The target was a 1,4-alpha-glucan branching enzyme from an unclassified Mesorhizobium, possibly just one domain of it. Its site combined strands and loops, with hydrophobic side chains among charged ones. All structures and effects described here were predicted, and none came from binding measurements.

Target sequence: MSEAMTTSNHEVIRAWIEAREGRPAVVAAPGKAATLRVDFGASDEDLTPVEWEDFFKVLDDNNLAFVHQDMTPEGSISHFNKFVPRE

Starting binder, a 94-residue minibinder: SVLEIYINVFYQLMKVKSKEELRKVLEKNIKKLKEISKKRKIDEAEELLKNWLSFELSTIDLIKVEEIVDDFLNMIRNYPQTKEIYKELKKLVQ

Folding the sequences together gives this model.
Amino acid sequence: MSEAMTTSNHEVIRAWIEAREGRPAVVAAPGKAATLRVDFGASDEDLTPVEWEDFFKVLDDNNLAFVHQDMTPEGSISHFNKFVPRE
Amino acid sequence: SVLEIYINVFYQLMKVKSKEELRKVLEKNIKKLKEISKKRKIDEAEELLKNWLSFELSTIDLIKVEEIVDDFLNMIRNYPQTKEIYKELKKLVQ
Repeated sequence: MSEAMTTSNHEVIRAWIEAREGRPAVVAAPGKAATLRVDFGASDEDLTPVEWEDFFKVLDDNNLAFVHQDMTPEGSISHFNKFVPRE
Repeated sequence: SVLEIYINVFYQLMKVKSKEELRKVLEKNIKKLKEISKKRKIDEAEELLKNWLSFELSTIDLIKVEEIVDDFLNMIRNYPQTKEIYKELKKLVQ
């Protein structure tokens, strides 16, 4: 469970994020493509909330996968995630 | 201090130019935190850092090296125990 898992399945990604009380967001900069982020509410100065439809459109259009850790080695729920290019 | 540990990792990550360099930084700091944990109970922020470094090492083949500093800052802003550390590190990036 501490091992990282990778998926591009929208329903799995949404379920993982919502179970941890996270929300879909992006970091947008002028002249740059939006970067996907998960917002867990601790600090959001640079985050722009988006709808799930828009979040997943960015994921698919940029050929991204979601890497996630479900549990820490100590057995606590993990929030570690990142977006990486699909193989 | 915990802040000093985070600052040192932050600057090491800023200097990384390749996956091989990144692997060495991750392994070195994981080892350092493990050695500390043998001598005393590490606090929640030190444990978080150790776990994050391990997560990144386990997924190193998937990483974009140029994004590692942003990934680090994004990780620490998501936890109450590192909120003040995040504020300090953001000042250094500007």

At the outset, binder helices 3 and 4 surrounded target F80, while binder E56 paired with target K82. Target R37, E74 and D46 offered further charges. Each step altered the binder and was compared with the working design, the best found up to that point.

## Step 1: N74->D

N74->D was predicted to be neutral and was not kept. In helix 4, the asparagine had rested against target R37. Aspartate preserved that contact and added a salt bridge, but the charge pairing brought no evident gain.

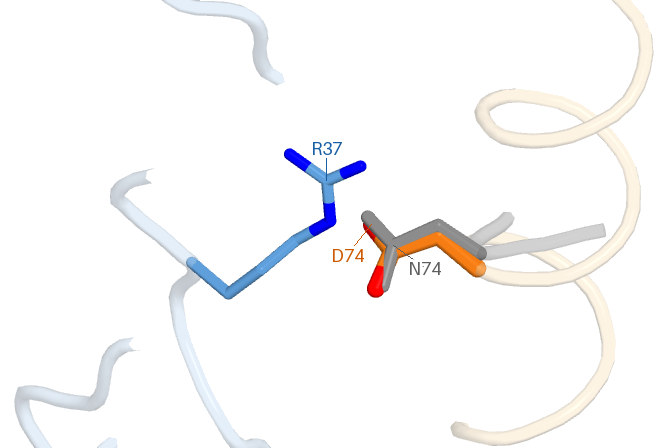
N74->D beside target R37, with the old side chain gray, the new one orange and target residues blue. Throughout, dashed lines are the polar contacts of just the one model drawn; the text goes by what most predictions agree on, which may be fewer bonds.

## Step 2: E56->D and R77->K

With E56->D and R77->K, the design ranked far worse. Binder E56 in helix 3 had paired with target K82, and R77 in helix 4 had touched target L47. The variant could not be placed reliably on the target. Both replacements conserved charge, so shorter reach may have mattered.

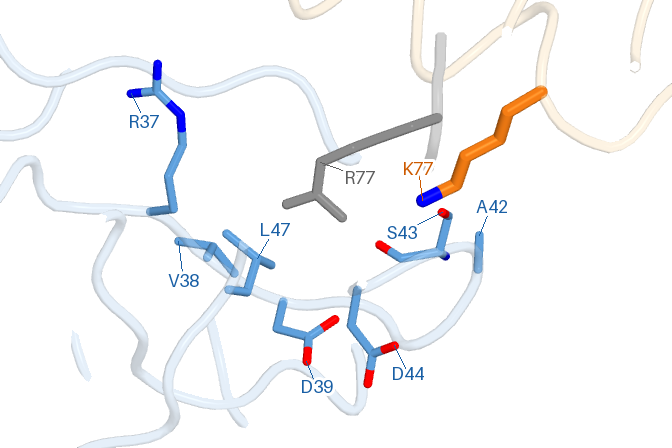
R77->K, overlaid on the earlier pose, near target R37, D44 and L47.

## Step 3: D71->N and Y86->M

D71->N and Y86->M left the ranking essentially unchanged and were not retained. Position 71 in helix 4 traded a faint contact with target R37 for one with K82. In helix 5, methionine grazed target D44, where tyrosine had made no consistent contact.

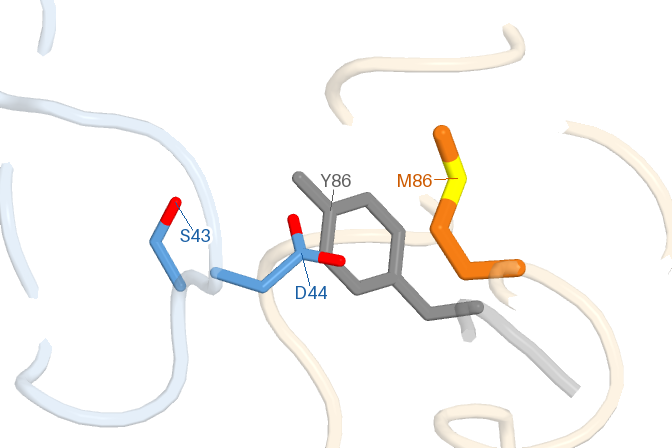
Y86->M near target S43 and D44.

## Step 4: K64->R

K64->R was expected neither to help nor to hurt. Both side chains lay against target P85 from a binder loop, and proline offered no charged partner to distinguish them. Lysine stayed.

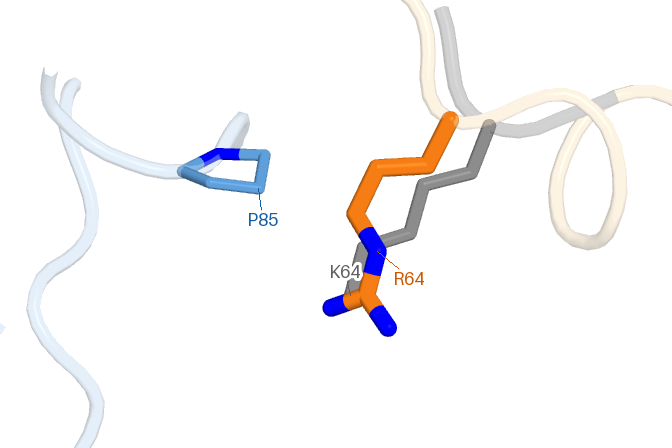
K64->R beside target P85.

## Step 5: S58->E

S58->E was expected to enhance affinity and entered the working design. The helix 3 serine had made no lasting target contact. Glutamate reached target E3 and hydrogen-bonded to the backbone of A4, while binder N51 gained contact with target P73. A carboxylate readily accepts a backbone hydrogen bond, which probably outweighed the like charge of E3.

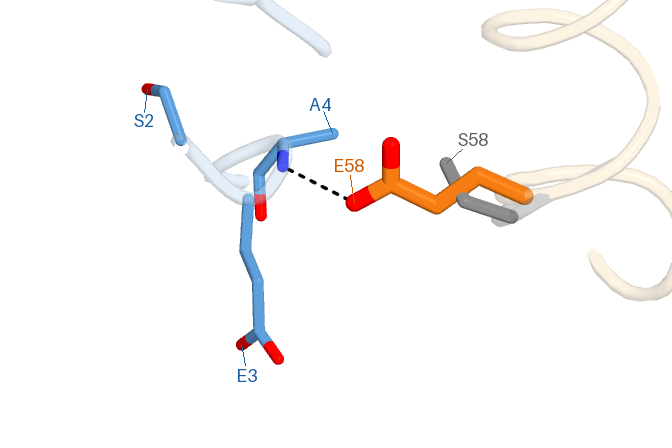
S58->E with target S2, E3 and A4.

## Step 6: D70->T and N74->D

Together, D70->T and N74->D ranked worse. Position 70 in helix 4 only brushed target R37, before and after. Binder D74 again formed a salt bridge with R37, but D71 lost its own, and N78 lost a hydrogen bond to the backbone of target F40. The new pairing may simply have displaced an existing one.

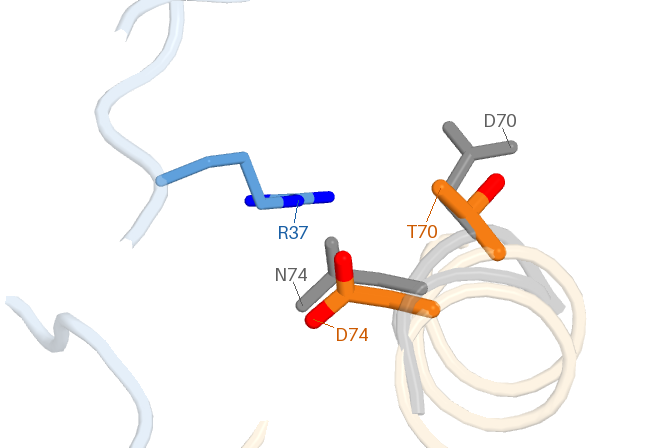
N74->D and D70->T around target R37.

## Step 7: E47->Y and K83->Y

E47->Y and K83->Y were predicted to be strongly deleterious. Tyrosine at binder position 47, in helix 3, still touched target E74 without the like charge. Y83 in helix 5 hydrogen-bonded to the backbone of target S43, whereas lysine had no regular partner. However, the binder N51 contact with target P73 and the D71 bridge to R37 disappeared, perhaps because the rings shifted the fit.

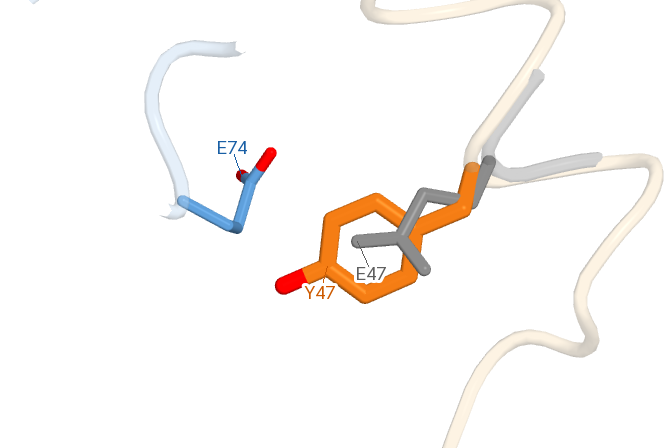
E47->Y beside target E74.

## Step 8: E56->Q and N74->G

The pair E56->Q and N74->G was expected to reduce affinity sharply. Glutamine turned the salt bridge with target K82 into a hydrogen bond. Glycine gave up the contact with target R37, and it also tends to weaken helices. Either could have contributed.

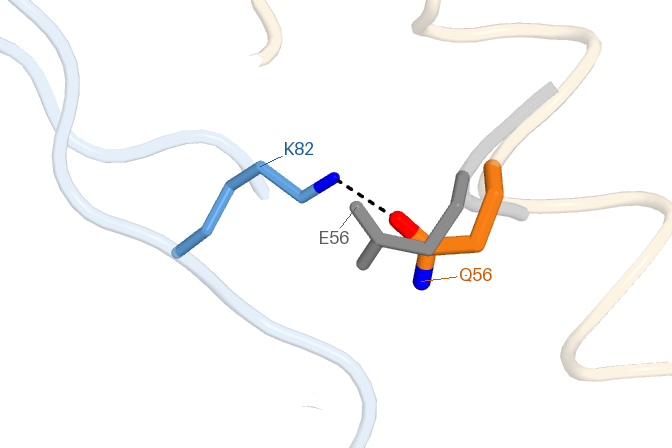
E56->Q beside target K82.

## Step 9: R77->E

R77->E was predicted to destabilize the complex greatly. In the working design, arginine lay along target A42, D44 and L47 and paired with D44. Glutamate found hydrogen bonds along target S43 to E45, but lost the salt bridge and approached the negative E45. Binder N78 also left target F40. This acidic loop apparently suited arginine better, despite the nearby target R37.

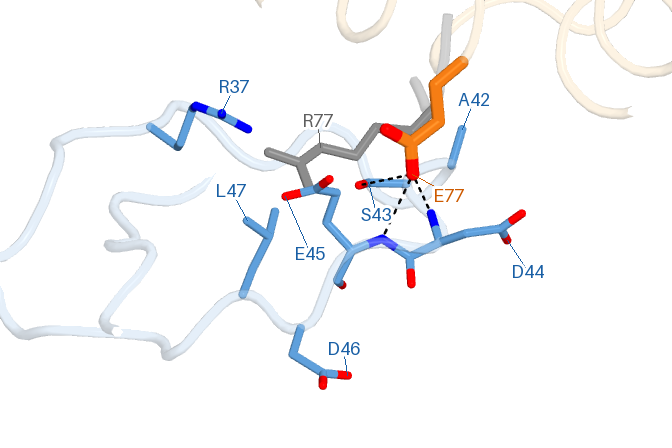
R77->E with target R37 and the loop from A42 to L47.

## Step 10: K64->L and N74->S

K64->L with N74->S ranked much worse. Leucine maintained the contact with target P85, and serine hydrogen-bonded to target R37. Elsewhere, binder D71 lost its bridge to R37, and R77 withdrew from target A42 and L47. A loosened helix 4 was a plausible cause, though neither replacement was tested alone.

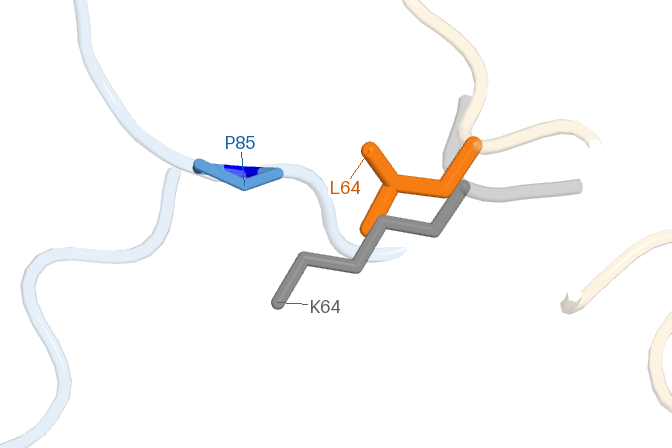
K64->L beside target P85.

## Step 11: E47->Q and N74->D

E47->Q and N74->D were predicted to be beneficial, and both were carried forward. Binder Q47 hydrogen-bonded to target E74, removing a meeting of negative charges. Binder D74 added its salt bridge to target R37, and K90 gained one with target D44. Since N74->D had been neutral on the starting design, glutamine may have contributed more, but it was never isolated.

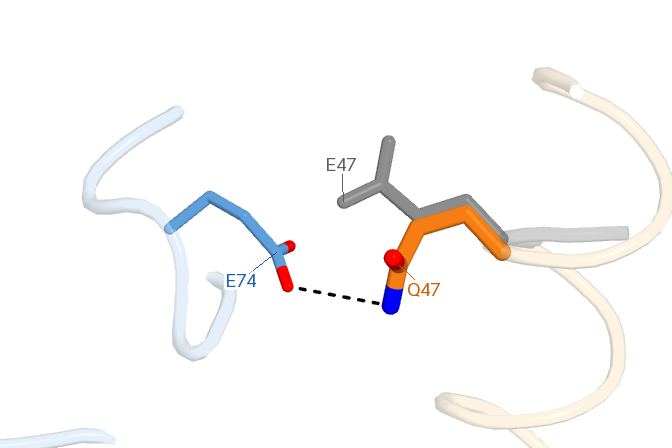
E47->Q beside target E74.

## Step 12: Y86->H

Y86->H was expected to hurt. By now the tyrosine leaned on target D44 and hydrogen-bonded to it, whereas histidine scarcely reached it. The binder K90 bridge to D44 also vanished. The shorter side chain probably supported this edge less well.

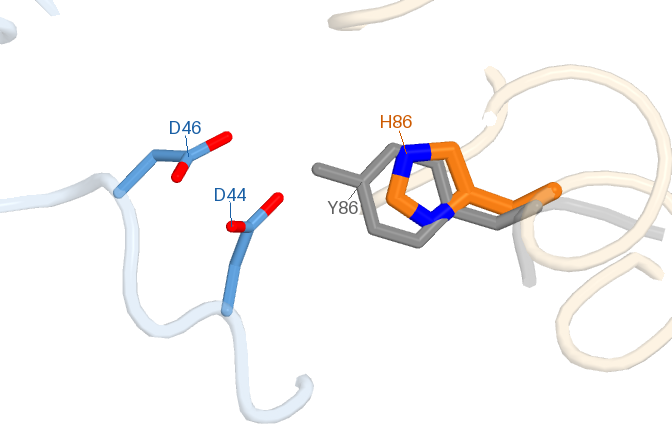
Y86->H near target D44 and D46.

## Step 13: L3->R and D71->L

L3->R and D71->L ranked better and joined the working design. Position 3 in helix 1 had no persistent target contact in either form. Position 71 gave up its bridge to target R37 and settled against target K82, as did binder E56. Leucine can cover the hydrocarbon stem of a lysine, a plausible benefit, although an indirect effect of binder R3 could not be excluded.

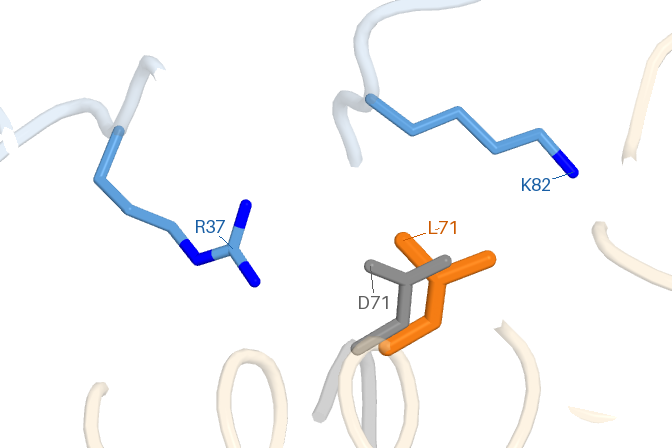
D71->L with target R37 and K82.

## Step 14: E56->Q and D74->Q

E56->Q combined with D74->Q was predicted to weaken binding substantially. Binder Q56 retained only a hydrogen bond to target K82, and Q74 touched target R37 without a charge. Removing both salt bridges was the likely cost, which a new one between binder D70 and R37 did not offset.

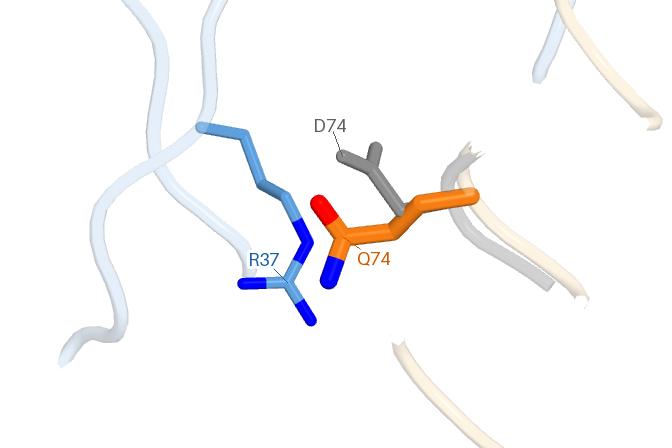
D74->Q beside target R37.

## Step 15: L62->R and I63->R

After L62->R and I63->R, the design ranked far worse. Binder L62, late in helix 3, had covered target V84, and I63 in the following loop had rested on target K82. No dependable binding arrangement emerged. Positive charges were presumably ill suited to a valine and a lysine.

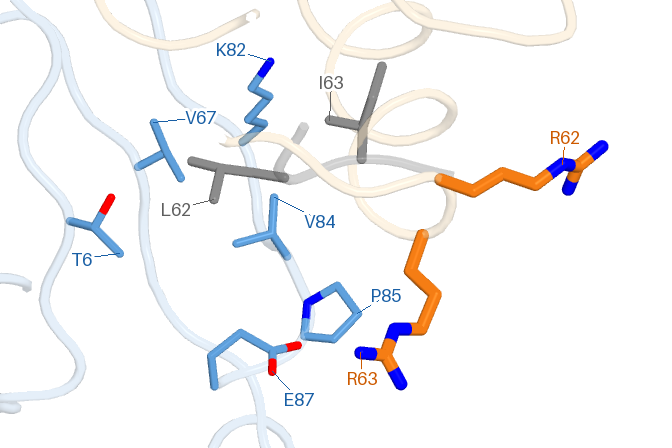
L62->R and I63->R, overlaid on the earlier pose, near target V67, K82 and V84.

## Step 16: Y86->N

Y86->N was expected to hurt badly. Tyrosine now only skimmed target D44 and D46, and asparagine skimmed D44, so direct contacts explained little. Binder M75 lost target F80, R77 lost L47, and K90 lost its bridge to D46. Since methionine had been tolerated in step 3, hydrophobic bulk here may have supported the binder's own fold.

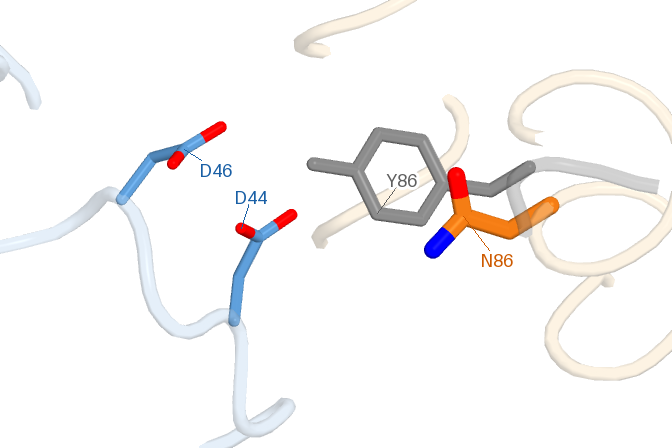
Y86->N near target D44 and D46.

## Step 17: R77->E and Y79->V

R77->E and Y79->V were predicted to be highly deleterious. Glutamate hardly engaged the target's acidic loop, where arginine had lain against D44 and L47. Valine, in the loop after helix 4, lost the tyrosine's contact with target F80. R77->E had already ranked far worse alone, so the cost of valine remained unknown.

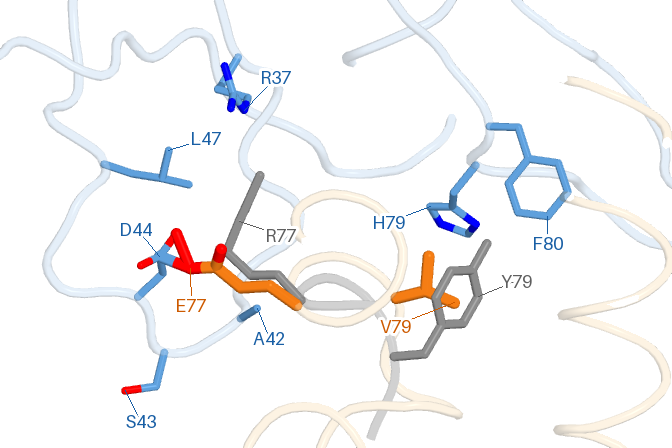
R77->E and Y79->V near target D44, L47 and F80.

## Step 18: T59->V and D74->N

T59->V plus D74->N was expected to reduce affinity markedly. Valine resembles threonine in shape but lacks its hydroxyl, so helix 3 lost a hydrogen bond to target K82. Binder E56 and I63 also lay less closely against that lysine. Asparagine surrendered the bridge to target R37, leaving the blame unresolved.

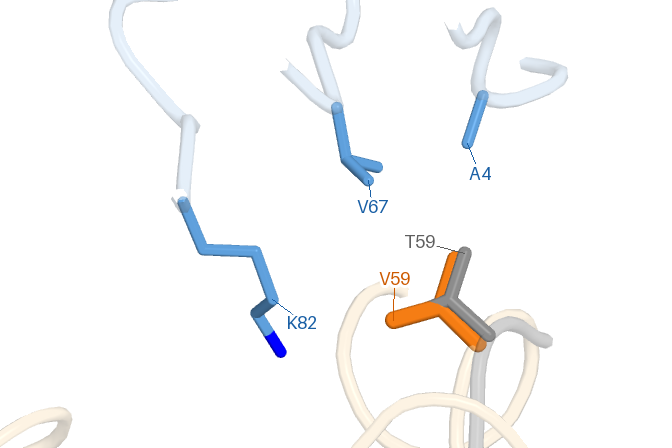
T59->V near target A4, V67 and K82.

## Step 19: M75->F and R77->A

M75->F and R77->A ranked much worse. In helix 4, phenylalanine touched target F80 as methionine had. Alanine left only a hydrogen bond between its backbone and that of target D44, abandoning L47, and binder N78 lost target F40. Losing arginine fitted the earlier pattern, but the new ring could also have contributed.

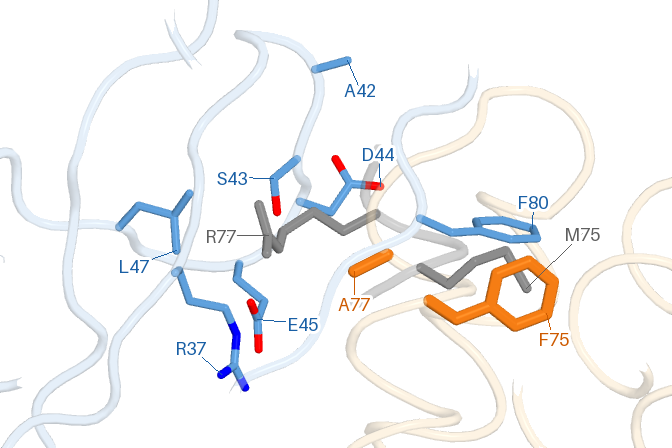
R77->A and M75->F near target D44, L47 and F80.

## The resulting design

The best design was the one from step 13, carrying L3->R, E47->Q, S58->E, D71->L and N74->D. It ranked far better than the start, and its interface was predicted with confidence.

Final sequence: SVREIYINVFYQLMKVKSKEELRKVLEKNIKKLKEISKKRKIDEAEQLLKNWLSFELETIDLIKVEEIVDLFLDMIRNYPQTKEIYKELKKLVQ

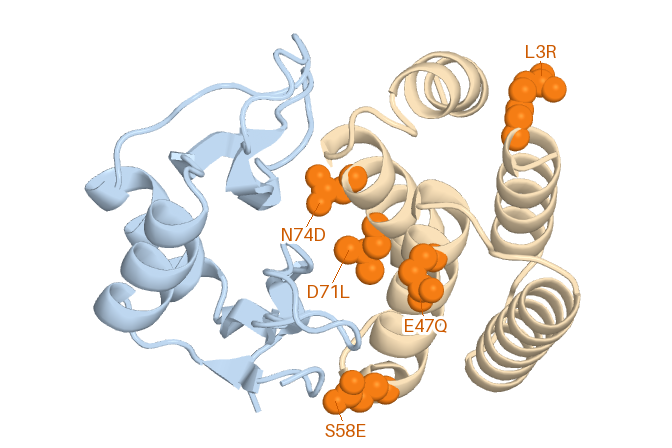
The whole final complex, with the target pale blue, the binder pale orange and side chains differing from the start as orange spheres.

## What the target wanted

The predictions favored a hydrophobic center, with binder L48, W52, F55, M75 and Y79 around target F80, and L62 against V84. Target K82 was best served by mixed chemistry: a glutamate at binder position 56, a hydroxyl at 59, and aliphatic side chains at 63 and 71. Most of this evidence came from modelled contacts or paired replacements.

At the edges, the predictions favored binder E58 reaching the backbone of target A4, a neutral Q47 facing target E74, and, less certainly, D74 facing target R37. The acidic loop around target D44 and D46 suited binder R77 and K90, with a bulky residue such as tyrosine at 86.

The predictions argued against glutamate at binder position 77, histidine or asparagine at 86, and arginines at both 62 and 63. Every variant that replaced binder E56 or R77 ranked far worse, even when the charges were conserved.